# Mutating a nanobody against a DUF4031 protein

Our target is a DUF4031 domain-containing protein from Actinomycetes.

Target sequence: MTLYIDPPNWPGHGRMWSHLVSDVSFEELHAGAAAIGCPPRAFDGDHYDIPAERYADAVAAGAVEVGSKELVQRLTAAGLRRPKGRPRA

Starting nanobody, numbered sequentially along the chain: QVQLVESGGGLVQAGGSLRLSCVVSGSNFDEDANGWYRQAPGKQRELVAAISSSGVAYYVDSVKGRFTISKDNAKKTVYLQMNSLKPEDTADYFCNLVLNDPYYTTVWGQGTQVTVSS

This is the structural model for those sequences.
């Protein structure tokens, strides 16, 4: 089981964020996120939101750091990608 | 109940050093995560460094090699050692605490001013 995370370069709500994904399944993602201590409420479509202050915990638990572009490529290749904003309906 | 008090700011010449402290009360601290942010006048607050509950640090590129974040669980204190300071580091510095809860509950300190002169 390997989850992937991008660096906390994404601004939001006065702080910075990373995204935690699986390239296998949402079942793997939910299990791995729970093991890291991510709350279920942090799940957003195809990833968990991770605040910068918790980023190192995810990496220490075994999440592999990749760039945001690679994150999207892995999601797309696995058929898990859910783009925000447009494909909601 | 959770309170954060920053100290250690001041006026320093470029190339100098300062050590900021952030004393936390009212939490378990050991399971919480911490960060230092800064805000210059007219700019958005930006991340400087973060330290996880397990003590692993993250730094933004502009401070790597110059700043060190650390924590002392016994004193419930987070530190930011700032070396080789530049005028661009001038800002109000805020520590935070991200609780180990389902909401990522975050408490902020009041800030401590750092001014770096040429």
């Amino acid at each position: 089981m390997t989850l992937y995370i991008d660096p906390p370069n994404w601004p939001g709500h006065g702080r910075m964020w990373s995204h935690l994904v699986s390239d296998v399944s949402f079942e793997e993602l939910h299990a791995g996120a729970a093991a890291i201590g991510c709350p279920p409420r942090a799940f957003d479509g195809d990833h968990y939101d991770i605040p910068a202050e918790r980023y190192a915990d995810a990496v220490a638990a075994g999440a592999v750091e990749v760039g945001s572009k690679e994150l999207v490529q892995r999601l797309t290749a696995a058929g898990l990608r859910r783009p925000k904003g447009r494909p909601r309906a | 109940q959770v309170q954060l008090v920053e100290s250690g700011g001041g006026l320093v010449q470029a190339g100098g050093s300062l050590r900021l402290s952030c004393v936390v009360s009212g939490s378990n601290f050991d399971e919480d995560a911490n960060g230092w942010y800064r805000q210059a006048p007219g700019k958005q607050r930006e991340l400087v460094a973060a330290i996880s509950s397990s003590g692993v640090a993250y730094y933004v590129d502009s401070v790597k090699g110059r700043f060190t974040i650390s924590k002392d669980n016994a004193k419930k204190t987070v530190y930011l050692q700032m070396n080789s300071l530049k005028p661009e580091d001038t800002a109000d510095y805020f520590c935070n605490l991200v609780l180990n809860d389902p909401y990522y509950t975050t408490v902020w300190g009041q800030g401590t001013q750092v001014t770096v002169s040429s």

Every structure and binding outcome we discuss is computed rather than measured.

## 1. E31D + G35H

We begin in the binder's CDR1, where Glu31 grazes target Arg54 and Gly35 grazes target Glu53. Carrying E31D + G35H, the binder is predicted to attach much less firmly. No reliable pose emerges. Glycine has no side chain, so histidine may overfill its space, though we cannot separate the mutations.

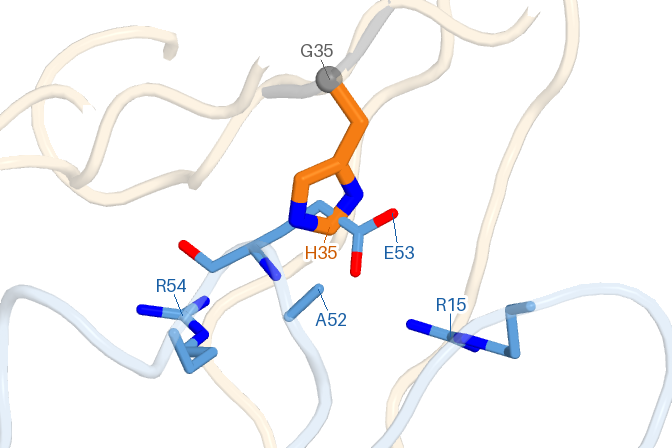
G35H overlaid on the earlier pose near target Glu53 and Arg54, with the old residue gray, the new one orange and target residues blue. In every panel, a dashed line is a polar contact in that particular model; some don't hold up in repeat predictions, and the text doesn't count them.

## 2. D101V + Y103A

In CDR3, Asp101 brushes target Pro39, and Tyr103 rests against target Arg41. Looking at this pair, the predicted binding verdict is unfavorable, and the pose is uncertain. Alanine gives up a ring that can lie along arginine, while branched valine may bend the loop differently. Either could matter.

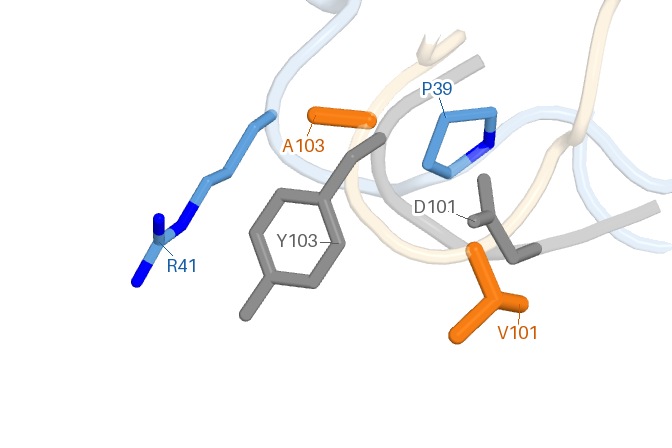
Y103A and D101V with target Pro39 and Arg41.

## 3. S54Y + P102E

Ser54 in CDR2 just reaches target Asp57, while Pro102 in CDR3 skims target Pro39 and Arg41. Our comment on the prediction: this seems to hurt binding badly. We get no dependable complex. Tyrosine may crowd the helix carrying Asp57, or replacing proline may loosen CDR3.

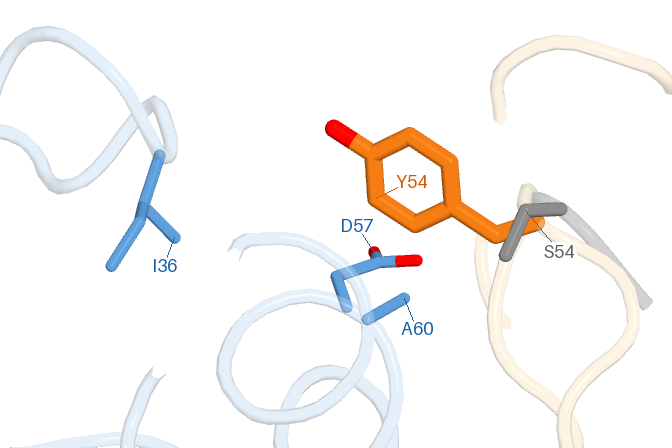
S54Y overlaid on the earlier pose near target Asp57 and Ala60.

## 4. I51Y + N100L + Y103G

Binder Ile51 and Asn100 lightly touch target Glu53 and Arg54, respectively, and binder Tyr103 leans on target Arg41. Under this mutant, the modelled interaction is essentially unaffected, so we keep the starting design.

Both light contacts persist, and Gly103 hydrogen-bonds to Arg41 through its backbone. The backbones of binder Ser53 and Ser54 bond to target Asp57, while binder Ala33 and Ser52 lose some packing. These shifts may cancel out. Notice that the ring at 103 is dispensable in this combination.

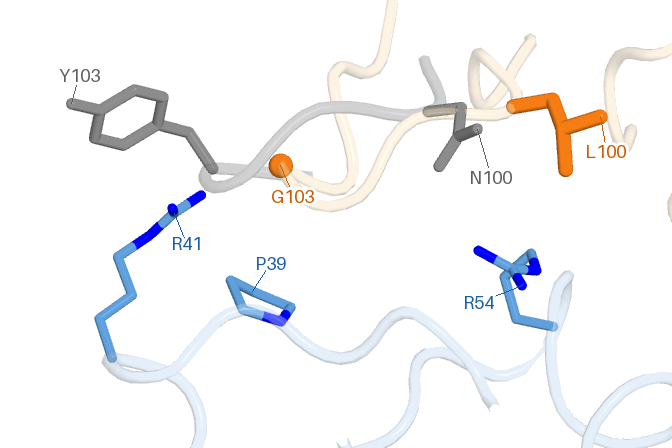
Y103G and N100L with target Pro39, Arg41 and Arg54.

## 5. P102I + Y103W

Now take two CDR3 neighbors: Pro102, at the edge of target Pro39 and Arg41, and Tyr103, against Arg41. Carrying these mutations, the binder is expected to hold on far less firmly. It finds no convincing placement, perhaps because the loop tip cannot accommodate the added bulk.

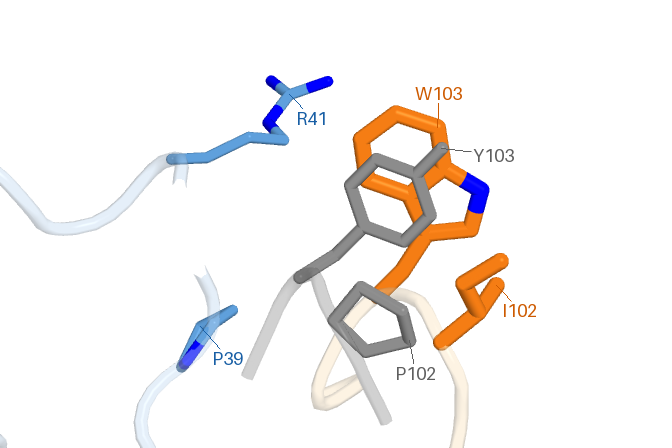
P102I and Y103W overlaid on the earlier pose near target Pro39 and Arg41.

## 6. L99W + P102L

Staying in CDR3, the backbone of Leu99 hydrogen-bonds to target Arg54, and Pro102 skirts target Pro39 and Arg41. The computed binding verdict is unfavorable, with no trustworthy pose. A backbone bond depends on loop shape, which either larger residue might disturb.

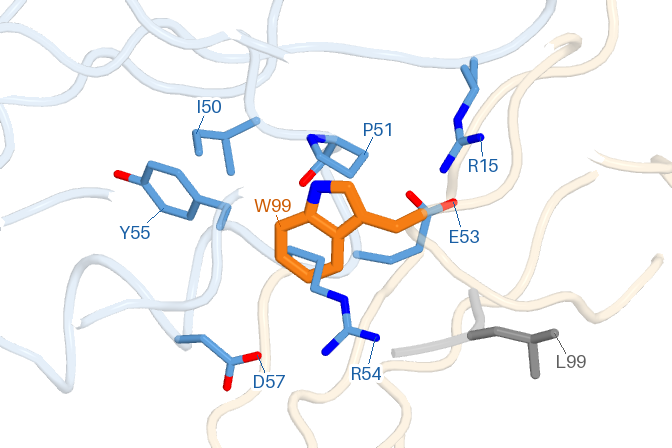
L99W overlaid on the earlier pose near target Glu53, Arg54 and Asp57.

## 7. N34S + Y58F

Asn34 in CDR1 grazes target Glu53, and Tyr58 in CDR2 sits against target Pro8 and Tyr55. Our comment here: the pair seems not to matter for predicted binding, and we leave it behind.

Both new residues keep those contacts, suggesting that the ring at 58 does the work without its hydroxyl. Elsewhere, binder Tyr104 loses its packing on target Trp17 and its bond to target Asp49, at no evident net cost.

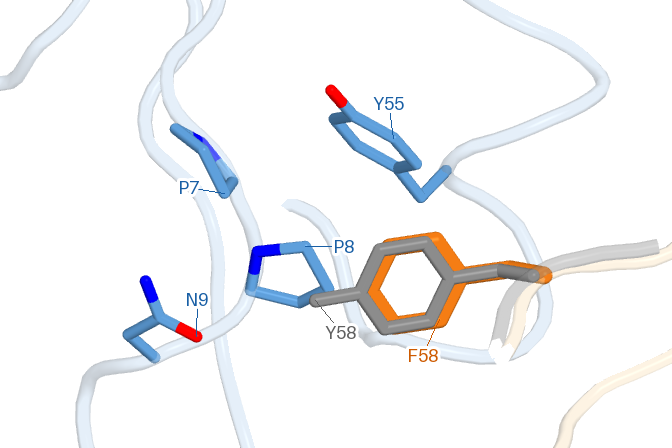
Y58F with target Pro8 and Tyr55.

## 8. A33K + S53E

Ala33 in CDR1 nestles against target Glu53 and Arg54, while Ser53 in CDR2 brushes target Arg54 and Asp57. Under this mutant, the modelled interaction is strongly disfavored, and no clear pose remains. Lysine may be too long for alanine's niche, and the new glutamate could repel Asp57.

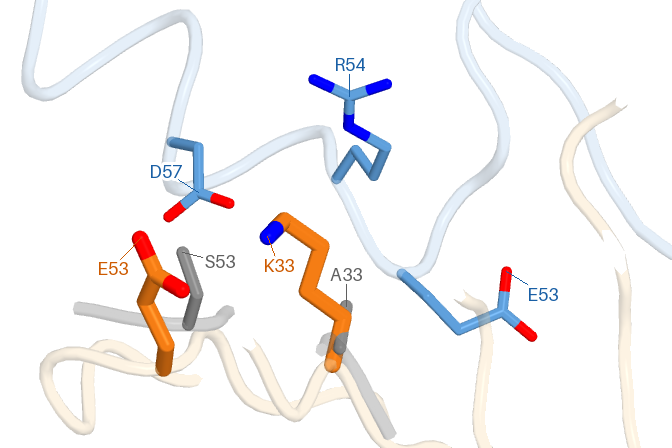
A33K and S53E with target Glu53, Arg54 and Asp57.

## 9. E31K + G35T + Y103M

Binder Glu31 and Gly35 lie at the fringes of target Arg54 and Glu53, and binder Tyr103 contacts target Arg41. Carrying all three mutations, the binder is predicted to attach much less firmly. Its position is unresolved. Lysine near Arg54 brings like charges together, and we again suspect crowding at 35, but neither effect is isolated.

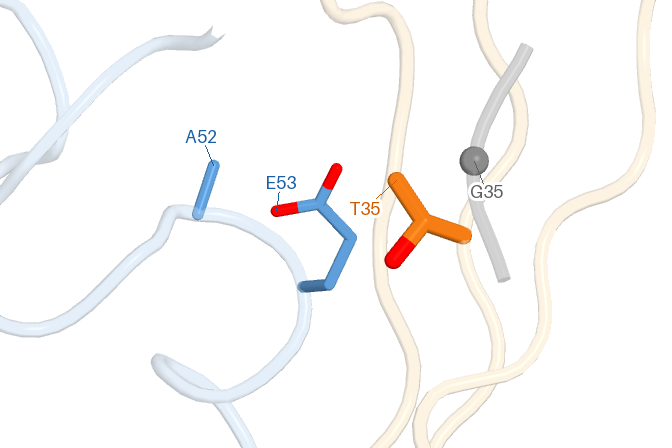
G35T with target Ala52 and Glu53.

## 10. S52R + N100Q

Ser52 in CDR2 fits against target Ala56 and Asp57, hydrogen-bonding to the latter. Asn100 in CDR3 just meets target Arg54. The predicted binding verdict is very unfavorable, and no credible complex forms. Arginine beside aspartate sounds attractive, but a salt bridge needs room, and this site may only fit something small.

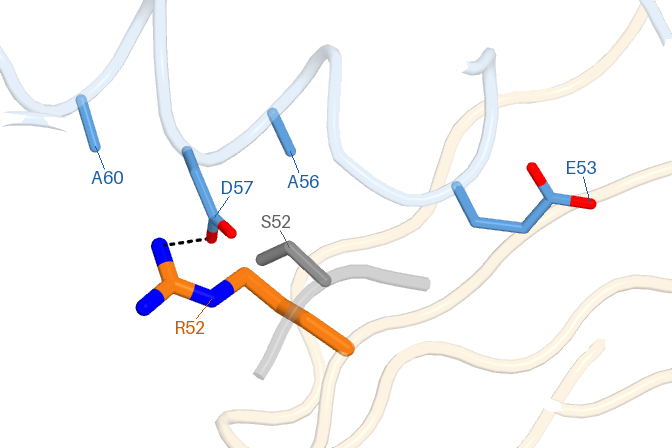
S52R with target Glu53, Ala56 and Asp57.

## 11. G35Y + T106D

Binder Gly35 skims target Glu53, while Thr106 in CDR3 packs against target Arg15 and hydrogen-bonds to it. Our comment: this seems to hurt predicted binding severely. The pose is unreliable, although aspartate could in principle pair with Arg15. Every replacement of Gly35 has accompanied a large drop, which suggests tight space, though none comes alone.

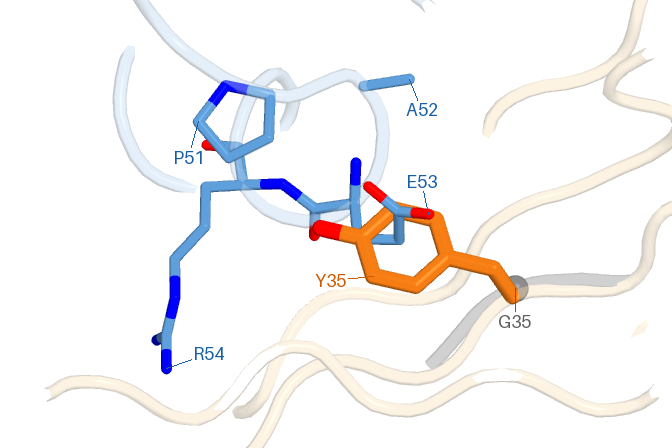
G35Y overlaid on the earlier pose near target Ala52, Glu53 and Arg54.

## 12. N34T + V98W

Binder Asn34 lightly contacts target Glu53. Val98 in CDR3 presses on that glutamate and bonds to target Arg54 through its backbone. Under this mutant, the computed interaction is heavily disfavored, with no settled pose. Since serine was tolerated at 34, the likelier cause is tryptophan's bulk in the middle of the interface.

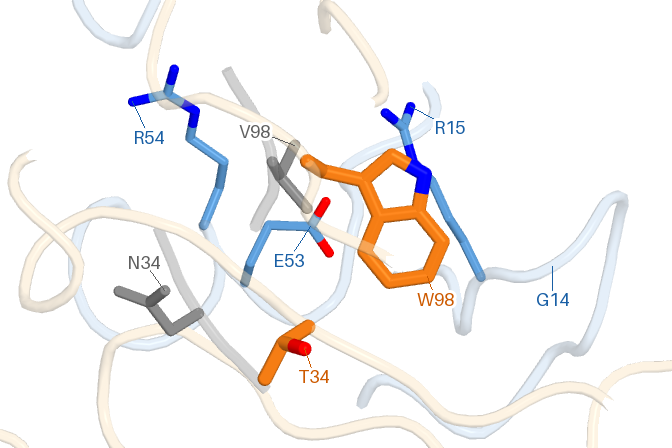
V98W and N34T with target Arg15, Glu53 and Arg54.

## 13. D32Y + D101S

These binder aspartates are peripheral: Asp32 brushes target Arg54, and Asp101 brushes target Pro39. Carrying both mutations, the binder is expected to attach with about equal firmness, so the starting design remains the running best.

Neither new residue keeps a steady contact. Binder Asn100 gains hydrogen bonds to target Gly37 and Arg54, and binder Tyr103 reaches target Ala42, while binder Ser52 loses packing on target Asp57. Neither acidic side chain appears essential.

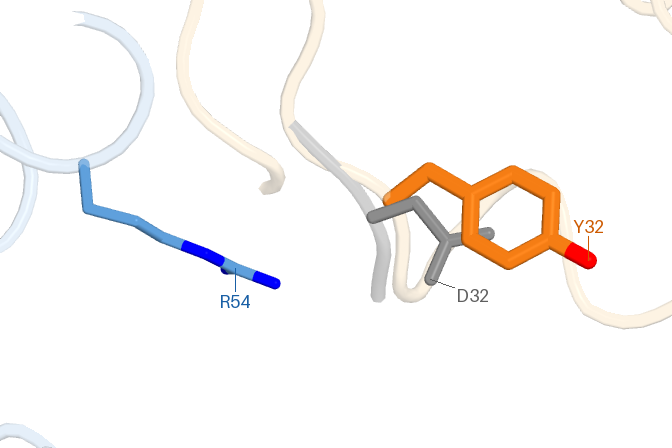
D32Y with target Arg54.

## 14. A57P + L99P + P102N

Ala57 in CDR2 has no steady target contact. Binder Leu99 bonds to target Arg54 through its backbone, and binder Pro102 grazes target Pro39 and Arg41. The predicted binding verdict is favorable, and this mutant becomes the running best.

Pro57 stays clear of the target, Pro99 keeps the backbone bond, and Asn102 packs against Arg41. Binder Tyr103 moves from Arg41 to target Cys38 and Pro39, and its backbone bonds to target Arg15. Binder Tyr104 leaves Pro39, and binder Ser52 loses packing on target Asp57. Proline at 99 may steady a rearranged CDR3, but the credit belongs to the trio.

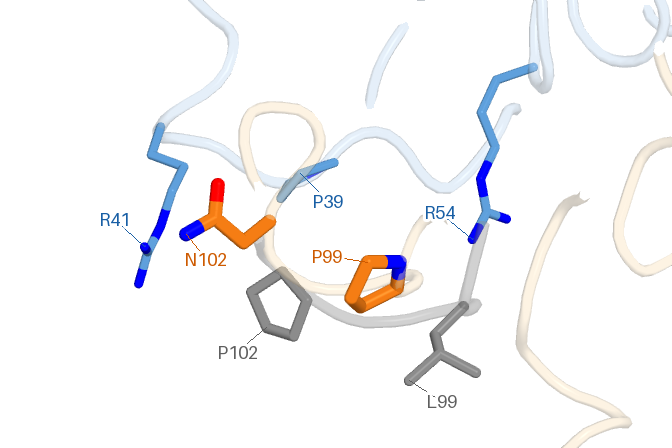
P102N and L99P with target Pro39, Arg41 and Arg54.

## 15. E31D + S52D

In the running best, binder Glu31 makes a backbone hydrogen bond to target Arg54, and binder Ser52 hydrogen-bonds to target Asp57. Our comment on this prediction: it seems to hurt binding greatly. No reliable pose survives. Aspartate at 52 would face another negative charge, although E31D also appeared in an earlier large drop and may contribute.

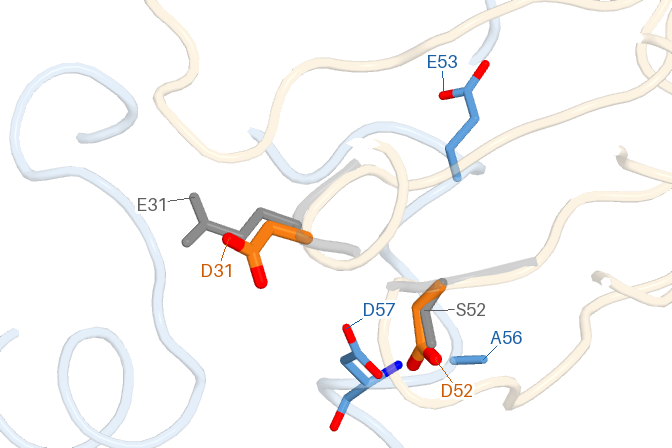
S52D and E31D overlaid on the earlier pose near target Glu53, Ala56 and Asp57.

## 16. E31T + S52A

We start from the same contacts, binder Glu31 with target Arg54 and binder Ser52 with target Asp57. Under this mutant, the modelled interaction is favored, and we carry both mutations forward.

Thr31 preserves the backbone bond, which needs no acidic side chain. Binder Ala52 trades serine's hydrogen bond for packing against Asp57. Together with the arginine and aspartate results, this suggests that position 52 suits something small and uncharged, though threonine may share the credit.

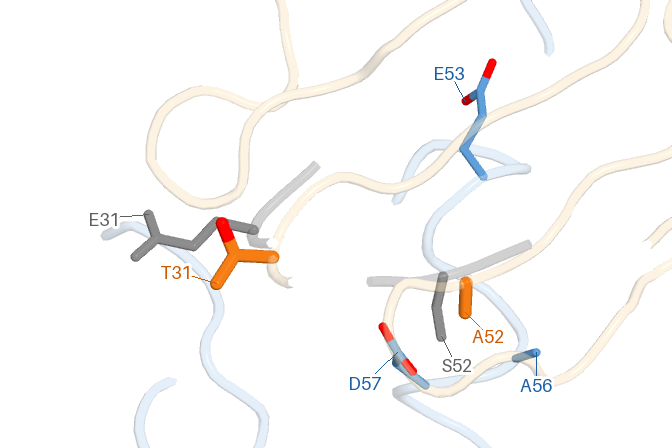
S52A and E31T with target Glu53, Ala56 and Asp57.

## 17. V56W + N100P

Val56 in CDR2 rests on target Ala56, and Asn100 in CDR3 skims target Gly37, Pro39 and Arg54. Carrying this pair, the binder is predicted to attach more firmly, giving us a new running best.

Trp56 only brushes target Ala56 and Ala60, Pro100 keeps the same light contacts, and the backbone of binder Ser54 gains a bond to target Asp57. Contacts alone explain little here. Adjacent prolines may stiffen CDR3 in a useful shape.

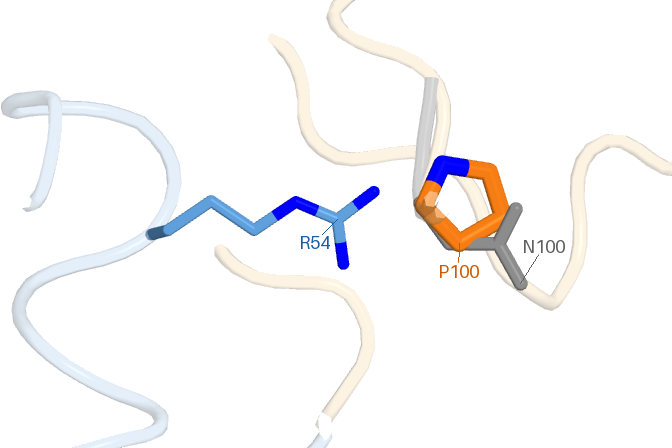
N100P with target Arg54.

## 18. S53T + N96L

Binder Ser53 hydrogen-bonds to target Asp57, while Asn96 in CDR3 packs against target Glu53 and hydrogen-bonds to it. The computed binding verdict is unfavorable, so the running best stands.

Thr53 bonds to Asp57 through its backbone. Leu96 contacts target Arg15 and Glu53 but cannot supply asparagine's hydrogen bond. Binder Tyr37 gains a bond to the backbone of target Met16, while binder Pro99 loses its bond to target Arg54. Depriving an enclosed glutamate of a polar partner plausibly costs more than the extra packing returns.

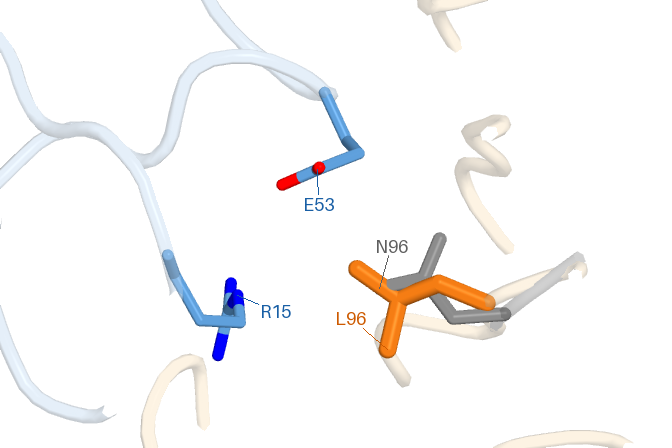
N96L with target Arg15 and Glu53.

## What this target wants from a binder

The overall best is mutant 17, which accumulates E31T + S52A + V56W + A57P + L99P + N100P + P102N. Its predicted binding is far better than the starting design's, with moderate confidence in the interface.

Final sequence: QVQLVESGGGLVQAGGSLRLSCVVSGSNFDTDANGWYRQAPGKQRELVAAIASSGWPYYVDSVKGRFTISKDNAKKTVYLQMNSLKPEDTADYFCNLVPPDNYYTTVWGQGTQVTVSS

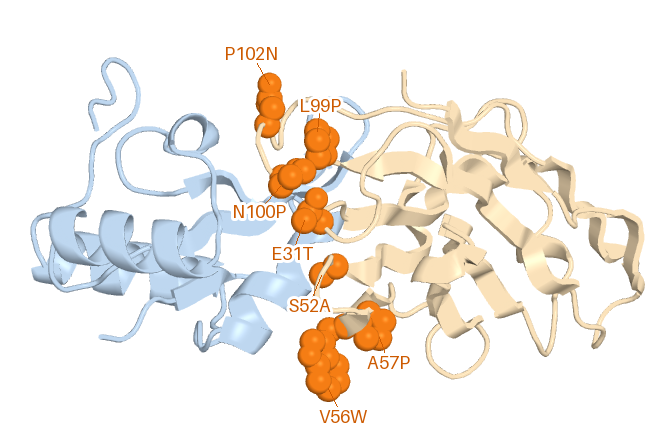
The whole final complex, with the target pale blue, the binder pale orange and side chains that differ from the start as orange spheres.

The predictions favor a close fit around the target helix carrying Glu53, Arg54 and Asp57. Glu53 takes hydrogen bonds from binder Tyr37 and Asn96, with compact Ala33, Ala50 and Val98 around it. Arg54 is held by the binder's backbone at 31, 98 and 99, so loop shape probably matters more there than charge. Asp57 is met by small, neutral binder residues: Ala52 for packing, Ser53 and Ser54 for hydrogen bonds.

Around that center, the models favor rings and hydrophobic side chains. Binder Tyr58, where phenylalanine also serves, covers target Pro8 and Tyr55, and binder Leu47 meets target Met16 and Ala52. In CDR3, beyond the prolines at 99 and 100, Asn102 meets target Arg41, Tyr103 lies against target Cys38, Pro39 and Pro51, and Tyr104 reaches target Trp17 and Asp49. Binder Thr106 and Trp108 rest on target Arg15.

Because the mutations come in groups, our cautions are inferences. The predictions favor keeping binder Gly35 and a polar residue at 96, while avoiding bulk at 33, 54, 98 and 99, arginine at 52, and acidic side chains facing target Asp57.